The starting design is a 63-residue helical minibinder that rests its second and third helices against an S24 family peptidase from Atopobiaceae.

Target: MYYVPGRAGQTMSVFGDNIARLRAEHDMSQRALAARLDITNGTVAAWETRDTLPDYSRIKRIAEIFDVSVPQLFARYIPSRSDEEFSSDEVRVYGKIAAGTPIEMEEGDYGFPCPSYLTRRHPKAFFLEVEGESMNRVLPNGCYALVDPERRRVTGGRAYAVCVNGYNATIKRVRVLENGIELDPDSTDPTFHPKIYDSTVPDTETVTIIGEVIWYTVPFDFGI

Starting binder: MTKKEILKKIKEYKRAYKIYKKTGDEKALEDIKEFEDNADIYLSYLNDEQRYEFFEILDEIEK

Modelled complex:
């Protein structure tokens, strides 16, 4: 295994590691950075050797000095590919989605970070907030499931956001049957049961595939 | 301080930030400054992964 030489005196924090790395990339000493920020060398050294952090206004100035985003100062650096592979984009979060609803940005709401490699591969993808325990073996209650609405062709056993009779989307594993479709939970709770929608039965409910679940993340307040 | 309490502070910050950007409301600006002045306290309860997430959320709010 090839060892990449590390810097002597590696820090205990991601922020400290990033400051040391970014200073080196900009040919900037701790003293030079401290002068730019109107603080002491000792303060910069503390950021790099201990778990101490500047105030938010100073964090913003550091980001400006190094021409990076504030989140990048706190992102783990993996020095092996293009840096754009570790960037993120804002992706819209929906609590509810009905069949036939255009995917549009909600006024007054926010997106949530999604790795840019996913947004480039799935440019129309959006987050759907998972509600309930029917998929809890793979999608915890309260997580944000990344749904690609361009991936509606069912491959048996994969997870999809689906609407039944146009009602709000839910997530289930989907199987195409000879005369219908089966929606399967994936849960530790045995009270959730598979449901079959047989196209030969009169008044069968309509199942609309919204898109495939390709990834998920958890919000900041996810209780683990 | 709990993670739920920190998330509540972030939601209050988002609301104040939107109000201030729309109207220039001075109370909203005070709420923004209070959050920013206390951010180091919130961060002290967070690990490195949570700190990254914290600033990702703030960056999106501030866009």
């Amino acid at each position: 295994m090839y060892y990449v030489p590390g810097r002597a005196g590696q820090t205990m924090s991601v922020f400290g590691d990033n400051i040391a790395r970014l200073r080196a990339e900009h040919d900037m000493s701790q003293r030079a950075l401290a002068a730019r920020l109107d603080i002491t060398n000792g303060t910069v050294a503390a950021w790099e050797t201990r778990d101490t952090l500047p105030d938010y206004s100073r964090i913003k100035r550091i980001a400006e000095i190094f021409d990076v985003s504030v989140p990048q100062l706190f992102a783990r650096y993996i020095p092996s590919r293009s840096d754009e592979e570790f960037s993120s984009d804002e992706v819209r979060v929906y609590g509810k989605i009905a069949a036939g609803t255009p995917i549009e940005m909600e006024e007054g709401d926010y997106g949530f970070p999604c790795p840019s490699y996913l947004t480039r591969r799935h440019p129309k993808a959006f987050f759907l907030e998972v509600e309930g325990e029917s998929m809890n073996r793979v999608l915890p209650n309260g997580c944000y499931a990344l749904v690609d609405p361009e991936r509606r062709r069912v491959t048996g056993g994969r997870a999809y956001a689906v609407c039944v009779n146009g009602y709000n989307a839910t997530i289930k594993r989907v199987r195409v049957l000879e005369n219908g479709i089966e929606l399967d939970p994936d849960s530790t709770d045995p009270t959730f049961h598979p449901k079959i929608y047989d196209s030969t039965v009169p008044d069968t409910e309509t199942v609309t595939i919204i898109g495939e679940v390709i990834w998920y993340t958890v919000p900041f307040d996810f209780g683990i | 301080m709990t993670k739920k309490e920190i998330l509540k502070k972030i939601k209050e910050y988002k609301r104040a930030y939107k109000i201030y950007k729309k109207t220039g409301d001075e109370k909203a600006l005070e709420d923004i400054k209070e959050f920013e002045d206390n951010a180091d306290i919130y961060l002290s309860y967070l690990n490195d992964e949570q700190r990254y997430e914290f600033f990702e959320i703030l960056d999106e709010i501030e866009k």

The binder's Tyr52 and Phe55 sit on a nonpolar patch around target Pro71 and Phe74, while salt bridges reach target Asp51, Lys60 and Arg76. Every structure and binding effect here is computed, not measured. Each mutant is built on the parent sequence, meaning the best binder so far.

## Mutant 1

Binder Asp48 rests on target Val14, while Phe54 has no steady partner. Does D48T+F54M help or harm binding?

Result: It harms predicted binding badly. No reliable pose emerges, so contacts cannot show which change is responsible.

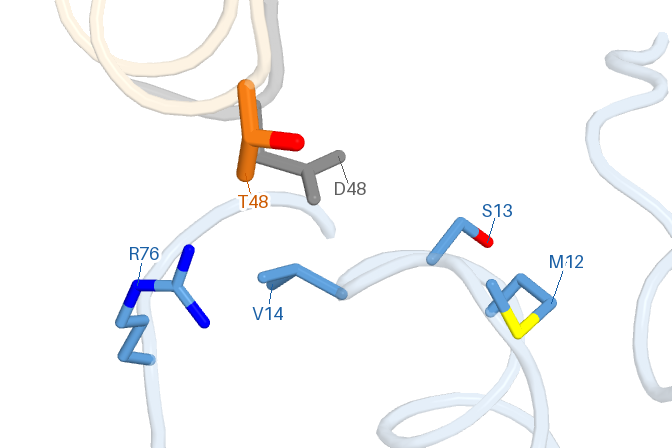
D48T overlaid on the parent pose, with the old side chain gray, the new one orange, and target residues, including Val14 and Arg76, blue. Here and below, any dashes link polar atoms that lie close in one sampled model; the discussion ignores those that don't recur across predictions.

## Mutant 2

Binder Asp48 touches target Val14, and binder Tyr52 covers target Pro71, Phe74 and Ala75. What consequence does D48I+Y52F have?

Result: Predicted binding becomes much weaker, and the binder's placement is uncertain. The lost carboxylate, the lost hydroxyl or both may matter.

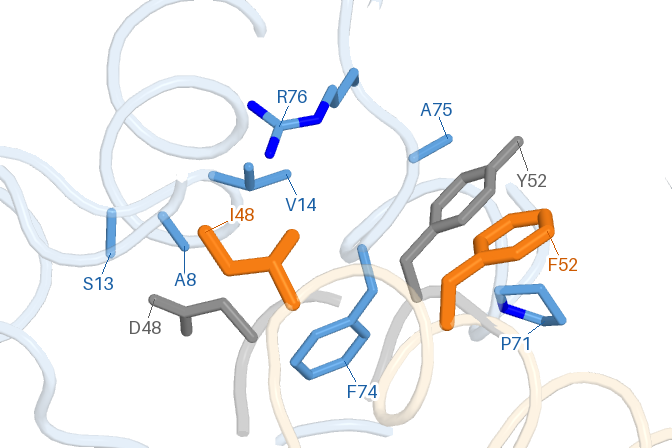
D48I+Y52F near target Val14, Pro71 and Phe74.

## Mutant 3

Binder Tyr13 grazes target Tyr56, while binder Glu53 makes no lasting contact. Is binding better with Y13F+E53L?

Result: No, it is predicted to be about the same. Neither new residue engages the target, which may explain why.

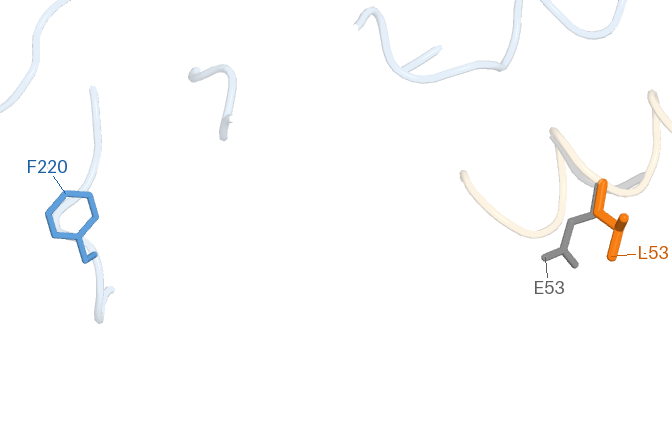
E53L with target Phe220.

## Mutant 4

Binder Arg51 forms a salt bridge with target Asp51 and leans on target Leu53; binder Glu60 is unengaged. What happens with R51Y+E60A?

Result: Modelled binding drops steeply, leaving no dependable pose. Tyrosine cannot supply the salt bridge, a plausible cause, though that change is not isolated.

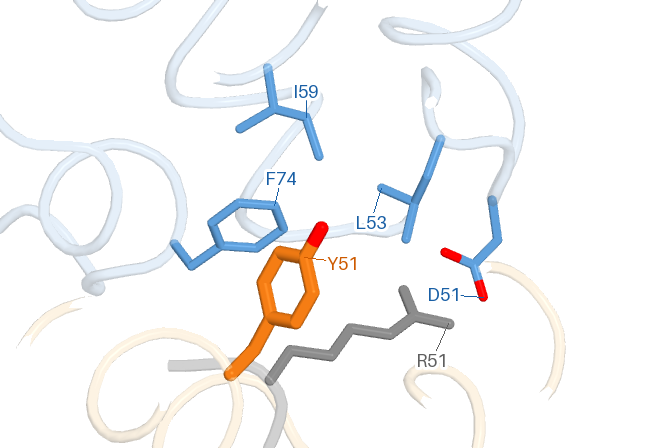
R51Y overlaid on the parent pose near target Asp51 and Leu53.

## Mutant 5

The binder's Asp48 meets target Val14, and its Glu62 hydrogen-bonds to target Tyr56. Is D48T+E62A worth making?

Result: Probably not; binding is predicted to fall sharply. The binder finds no convincing placement. Suspicion falls on D48T, shared with mutant 1.

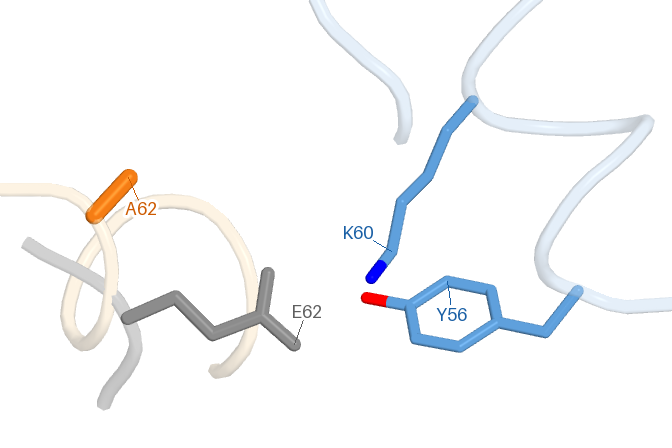
E62A overlaid on the parent pose near target Tyr56 and Lys60.

## Mutant 6

Binder Phe55 nestles among target Tyr56, Val70, Pro71 and Phe74, and binder Glu62 hydrogen-bonds to that tyrosine. Does F55T+E62Y help or harm?

Result: It does great harm to predicted binding. The pose is unresolved, but threonine is probably too small and polar to replace the ring.

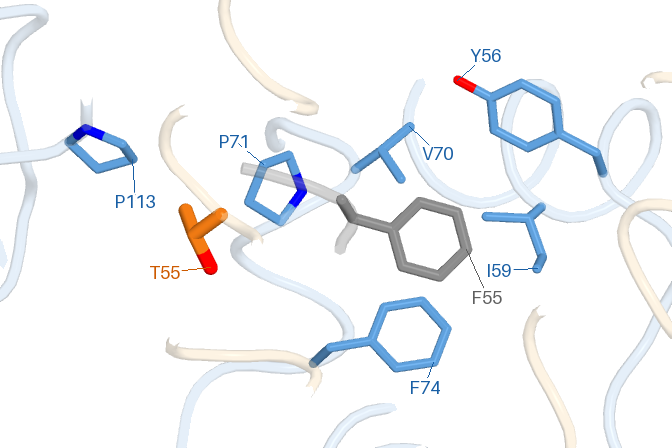
F55T overlaid on the parent pose among target Tyr56, Val70, Pro71 and Phe74.

## Mutant 7

Binder Lys18 lacks a steady partner, and Asp59 touches target Pro71. What follows from K18Y+D59V?

Result: Predicted binding is essentially unchanged. Binder Val59 reaches target Pro71, Phe74 and Ala75, but in a different pose, which may offset the added nonpolar packing.

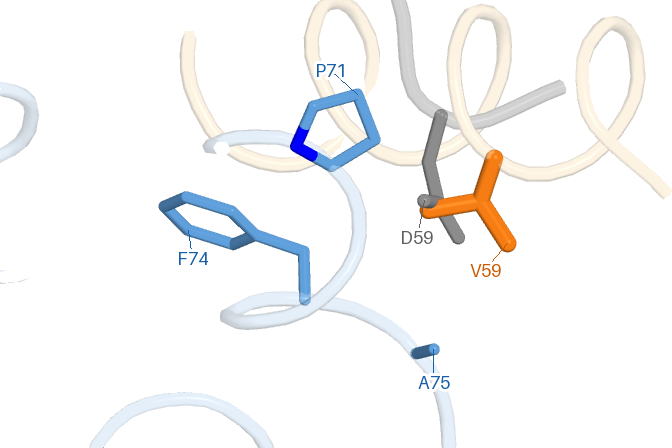
D59V near target Pro71, Phe74 and Ala75, with the old binder overlaid on the new pose.

## Mutant 8

Binder Leu7 is unengaged, while Phe55 fills the patch between target Tyr56 and Phe74. Does the binder do better with L7P+F55P?

Result: No, it is predicted to bind far worse, with no trustworthy pose. Proline probably disrupts both helices, besides removing the aromatic ring.

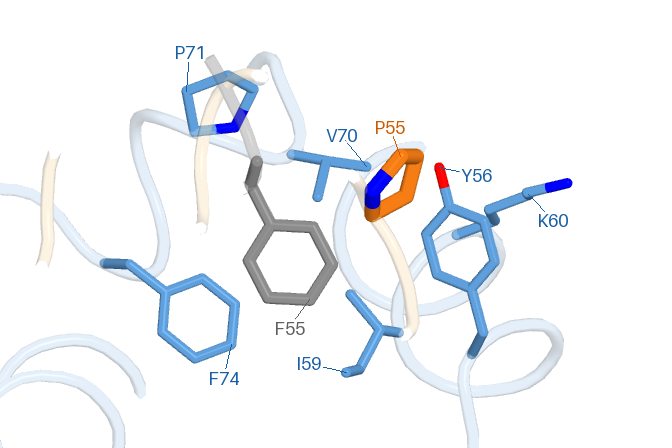
F55P overlaid on the parent pose near target Tyr56, Pro71 and Phe74.

## Mutant 9

The binder's loop residue Leu46 has no stable target contact, and its Leu58 lies against target Tyr56. What happens with L46R+L58H?

Result: Computed binding goes far down, and no clear placement emerges. Polar replacements may spoil the packing on that tyrosine or the binder's own fold.

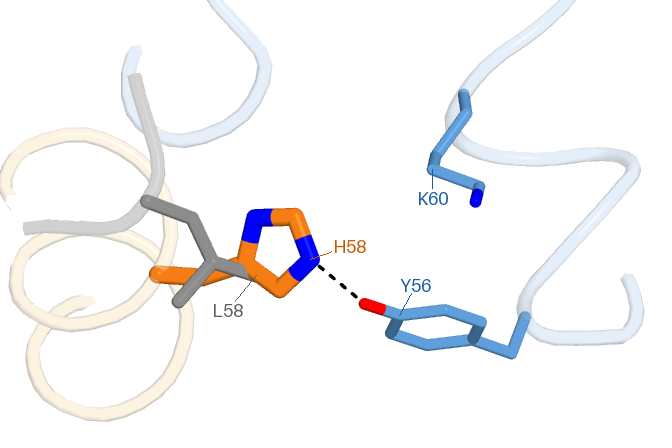
L58H with target Tyr56 and Lys60.

## Mutant 10

Binder Asp48 contacts target Val14, and binder Tyr52 spans target Pro71, Phe74 and Ala75. Is D48L+Y52E worthwhile?

Result: Probably not; a large loss of binding is predicted. No firm pose is found, perhaps partly because glutamate puts a charge against a nonpolar surface.

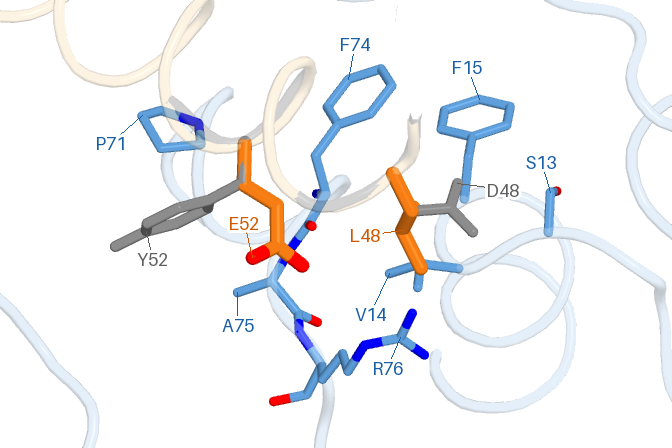
D48L+Y52E overlaid on the parent pose near target Val14, Pro71 and Phe74.

## Mutant 11

Binder Glu60 has no regular partner, while Glu62 hydrogen-bonds to target Tyr56. Does E60R+E62D help or harm?

Result: Neither, really, by prediction. The pose shifts and neither new residue holds a contact, suggesting that the hydrogen bond is dispensable.

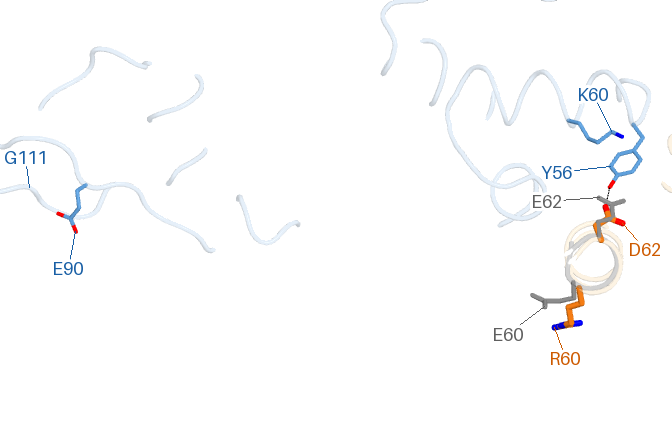
E60R+E62D with target Tyr56, Lys60 and Glu90.

## Mutant 12

Binder Glu49 pairs with target Arg76, and binder Phe54 is unengaged. What is the consequence of E49D+F54W?

Result: Next to none for predicted binding. Binder Asp49 keeps the salt bridge and Trp54 finds no steady partner, so either acid seems adequate at 49.

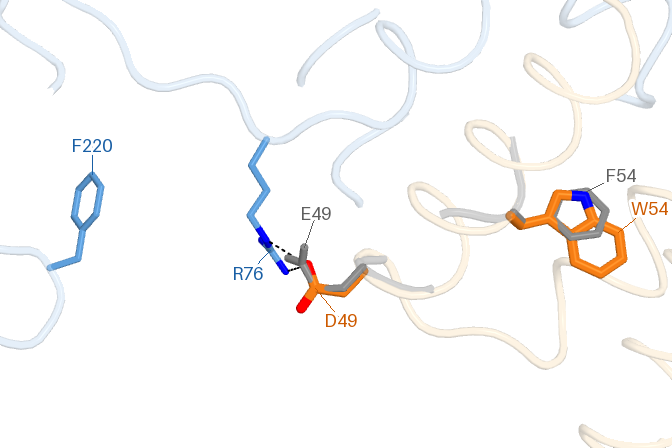
E49D+F54W with target Arg76 and Phe220.

## Mutant 13

Binder Ala39 brushes target Tyr56, and binder Glu56 rests on target Pro71. Does A39L+E56D improve binding?

Result: No, modelled binding stays about level. Binder Leu39 packs against the tyrosine, and Asp56 still meets the proline. As the pose shifts, target Lys60 trades binder Glu36 for Glu62, so gains and losses may cancel.

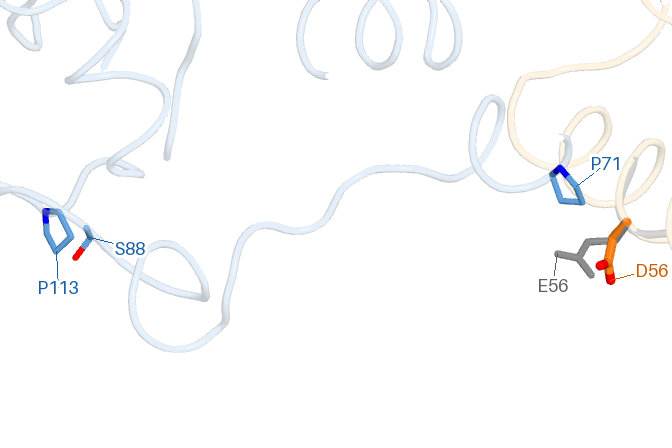
E56D with target Pro71, Ser88 and Pro113.

## Mutant 14

The parent sequence is still the starting design, whose Lys18 is unengaged and whose Ala39 skims target Tyr56. What happens with K18A+A39S?

Result: Predicted binding goes up, and this becomes the parent sequence. Binder Ser39 hydrogen-bonds to the backbone of target Tyr56. That may outweigh the new closeness of two acids, binder Asp37 and target Asp55, though K18A could also contribute.

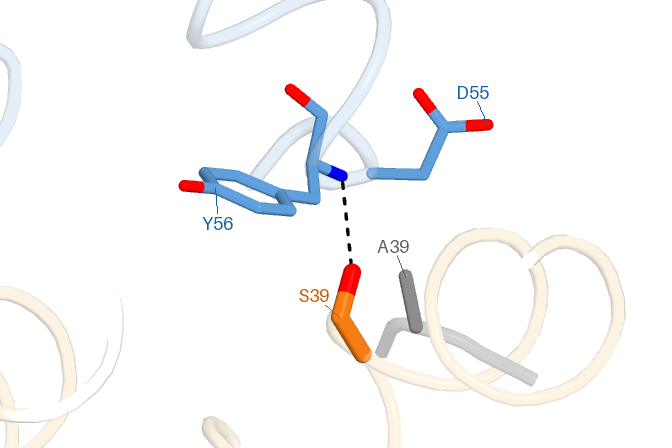
A39S with target Asp55 and Tyr56.

## Mutant 15

Binder Lys11 makes no lasting contact, while Ser39 bonds to the backbone of target Tyr56. Is K11R+S39V worth trying?

Result: Probably, yes. A gain in binding is predicted, and both changes carry forward. Binder Val39 packs against the tyrosine, while Arg11 has no steady partner. The pose shifts, separating the two acids but breaking the contacts of binder Glu36 with target Lys60 and binder Phe55 with target Ile59. Compact packing and reduced repulsion may explain the gain.

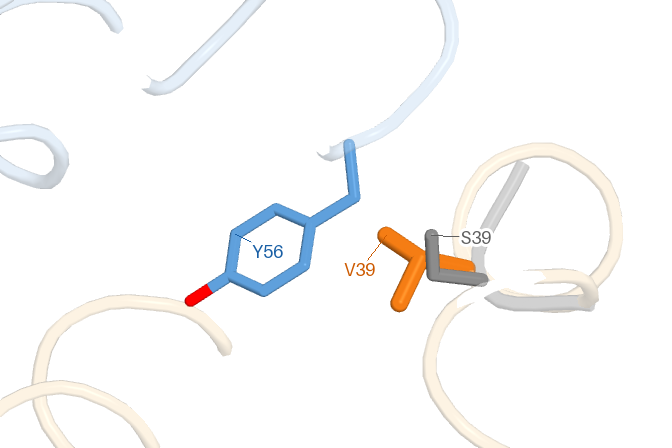
S39V beside target Tyr56, with the old binder overlaid on the new pose.

## Mutant 16

Binder Glu36 leans on target Tyr56. Binder Glu56 now touches target Pro71 and Pro113 and hydrogen-bonds to target Ser88. Does E36R+E56D help or harm?

Result: It harms predicted binding severely. In a shifted pose, binder Arg36 still meets the tyrosine, but Asp56 only grazes target Pro71. E56D is tolerated in mutant 13, so glutamate's reach may matter more now, or the arginine may repel target Lys60.

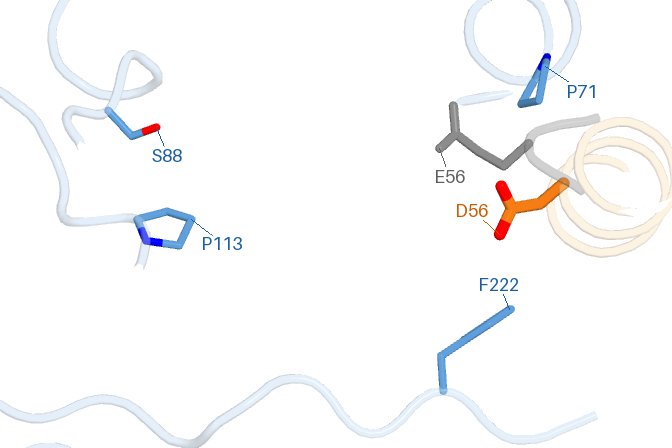
E56D with target Pro71, Ser88, Pro113 and Phe222.

## Mutant 17

Binder Asp40 hardly reaches target Pro54, and binder Glu60 presses against the like-charged target Glu90. What consequence does D40T+E60M have?

Result: Predicted binding becomes stronger, and both changes join the parent sequence. Binder Thr40 hydrogen-bonds to the backbone of target Pro54, and binder Met60 lies along target Ser88, Asp89, Glu90 and Pro113. Binder Ile10 and Gln50 gain contacts with target Phe220, and binder Glu53 with target Phe112, while binder Glu56 leaves target Pro71. Relieved repulsion and the new bonds probably help, though neither change is isolated.

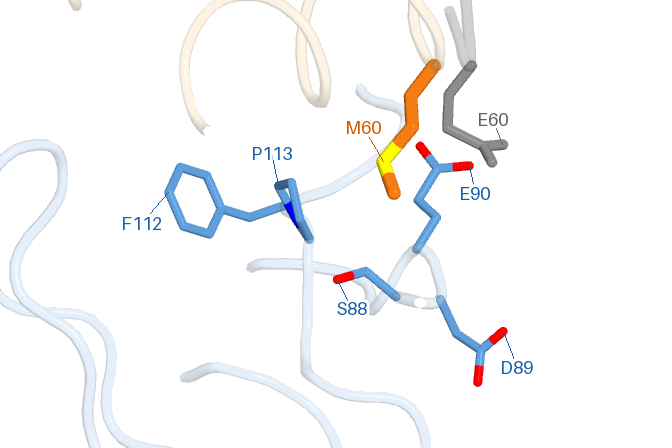
E60M with target Ser88, Asp89, Glu90 and Pro113.

## Mutant 18

Binder Arg51 pairs with target Asp51 and touches target Leu53 and Phe74. Binder Tyr52 covers target Pro71, Phe74 and Ala75 and bonds to the backbone of target Phe86. Is binding better with R51V+Y52I?

Result: No, it is predicted to be far worse. Binder Val51 meets target Thr11 and Phe74, while binder Ile52 retains only target Phe74 and Ala75. Binder Asp48 moves from target Val14 to Gln10 and Thr11, and binder Thr40 and Leu43 lose their holds. The shorter, nonpolar replacements cannot make the salt bridge or hydrogen bond, a likely cause.

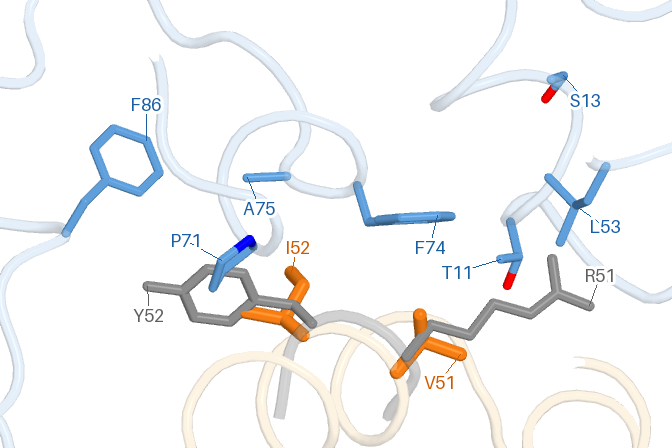
R51V+Y52I with target Thr11, Leu53, Phe74 and Ala75.

## What the predictions favor

The best design is mutant 17, carrying K11R+K18A+A39V+D40T+E60M. It has a confidently modelled interface and is predicted to bind far better than the start.

Final binder: MTKKEILKKIREYKRAYAIYKKTGDEKALEDIKEFEDNVTIYLSYLNDEQRYEFFEILDMIEK

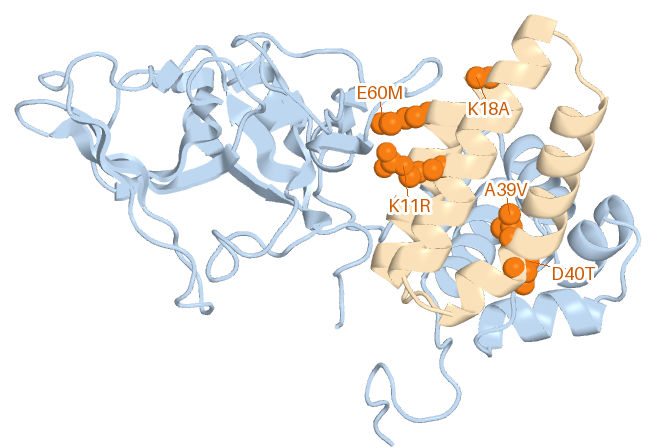
The final complex, with the target pale blue, the binder pale orange and changed side chains as orange spheres.

The predictions favor aromatic binder residues at 52 and 55 over target Pro71 and Phe74, flanked by arginine at 51 for target Asp51 and an acid at 49 for target Arg76. Binder Asp48, Glu56 and Leu58 also appear worth keeping. Around target Pro54 and Tyr56, the preference is for compact valine at 39 and hydrogen-bonding threonine at 40, and beside target Glu90, for uncharged methionine at 60. In the final model, binder Leu7, Ile10, Gln50, Phe54 and Ile57 also gather around target Phe220.

Because the changes come in pairs, these preferences are inferences. The predictions argue against shrinking or charging the aromatic anchors, removing the binder's Arg51 salt bridge, crowding like charges together and placing proline within the helices.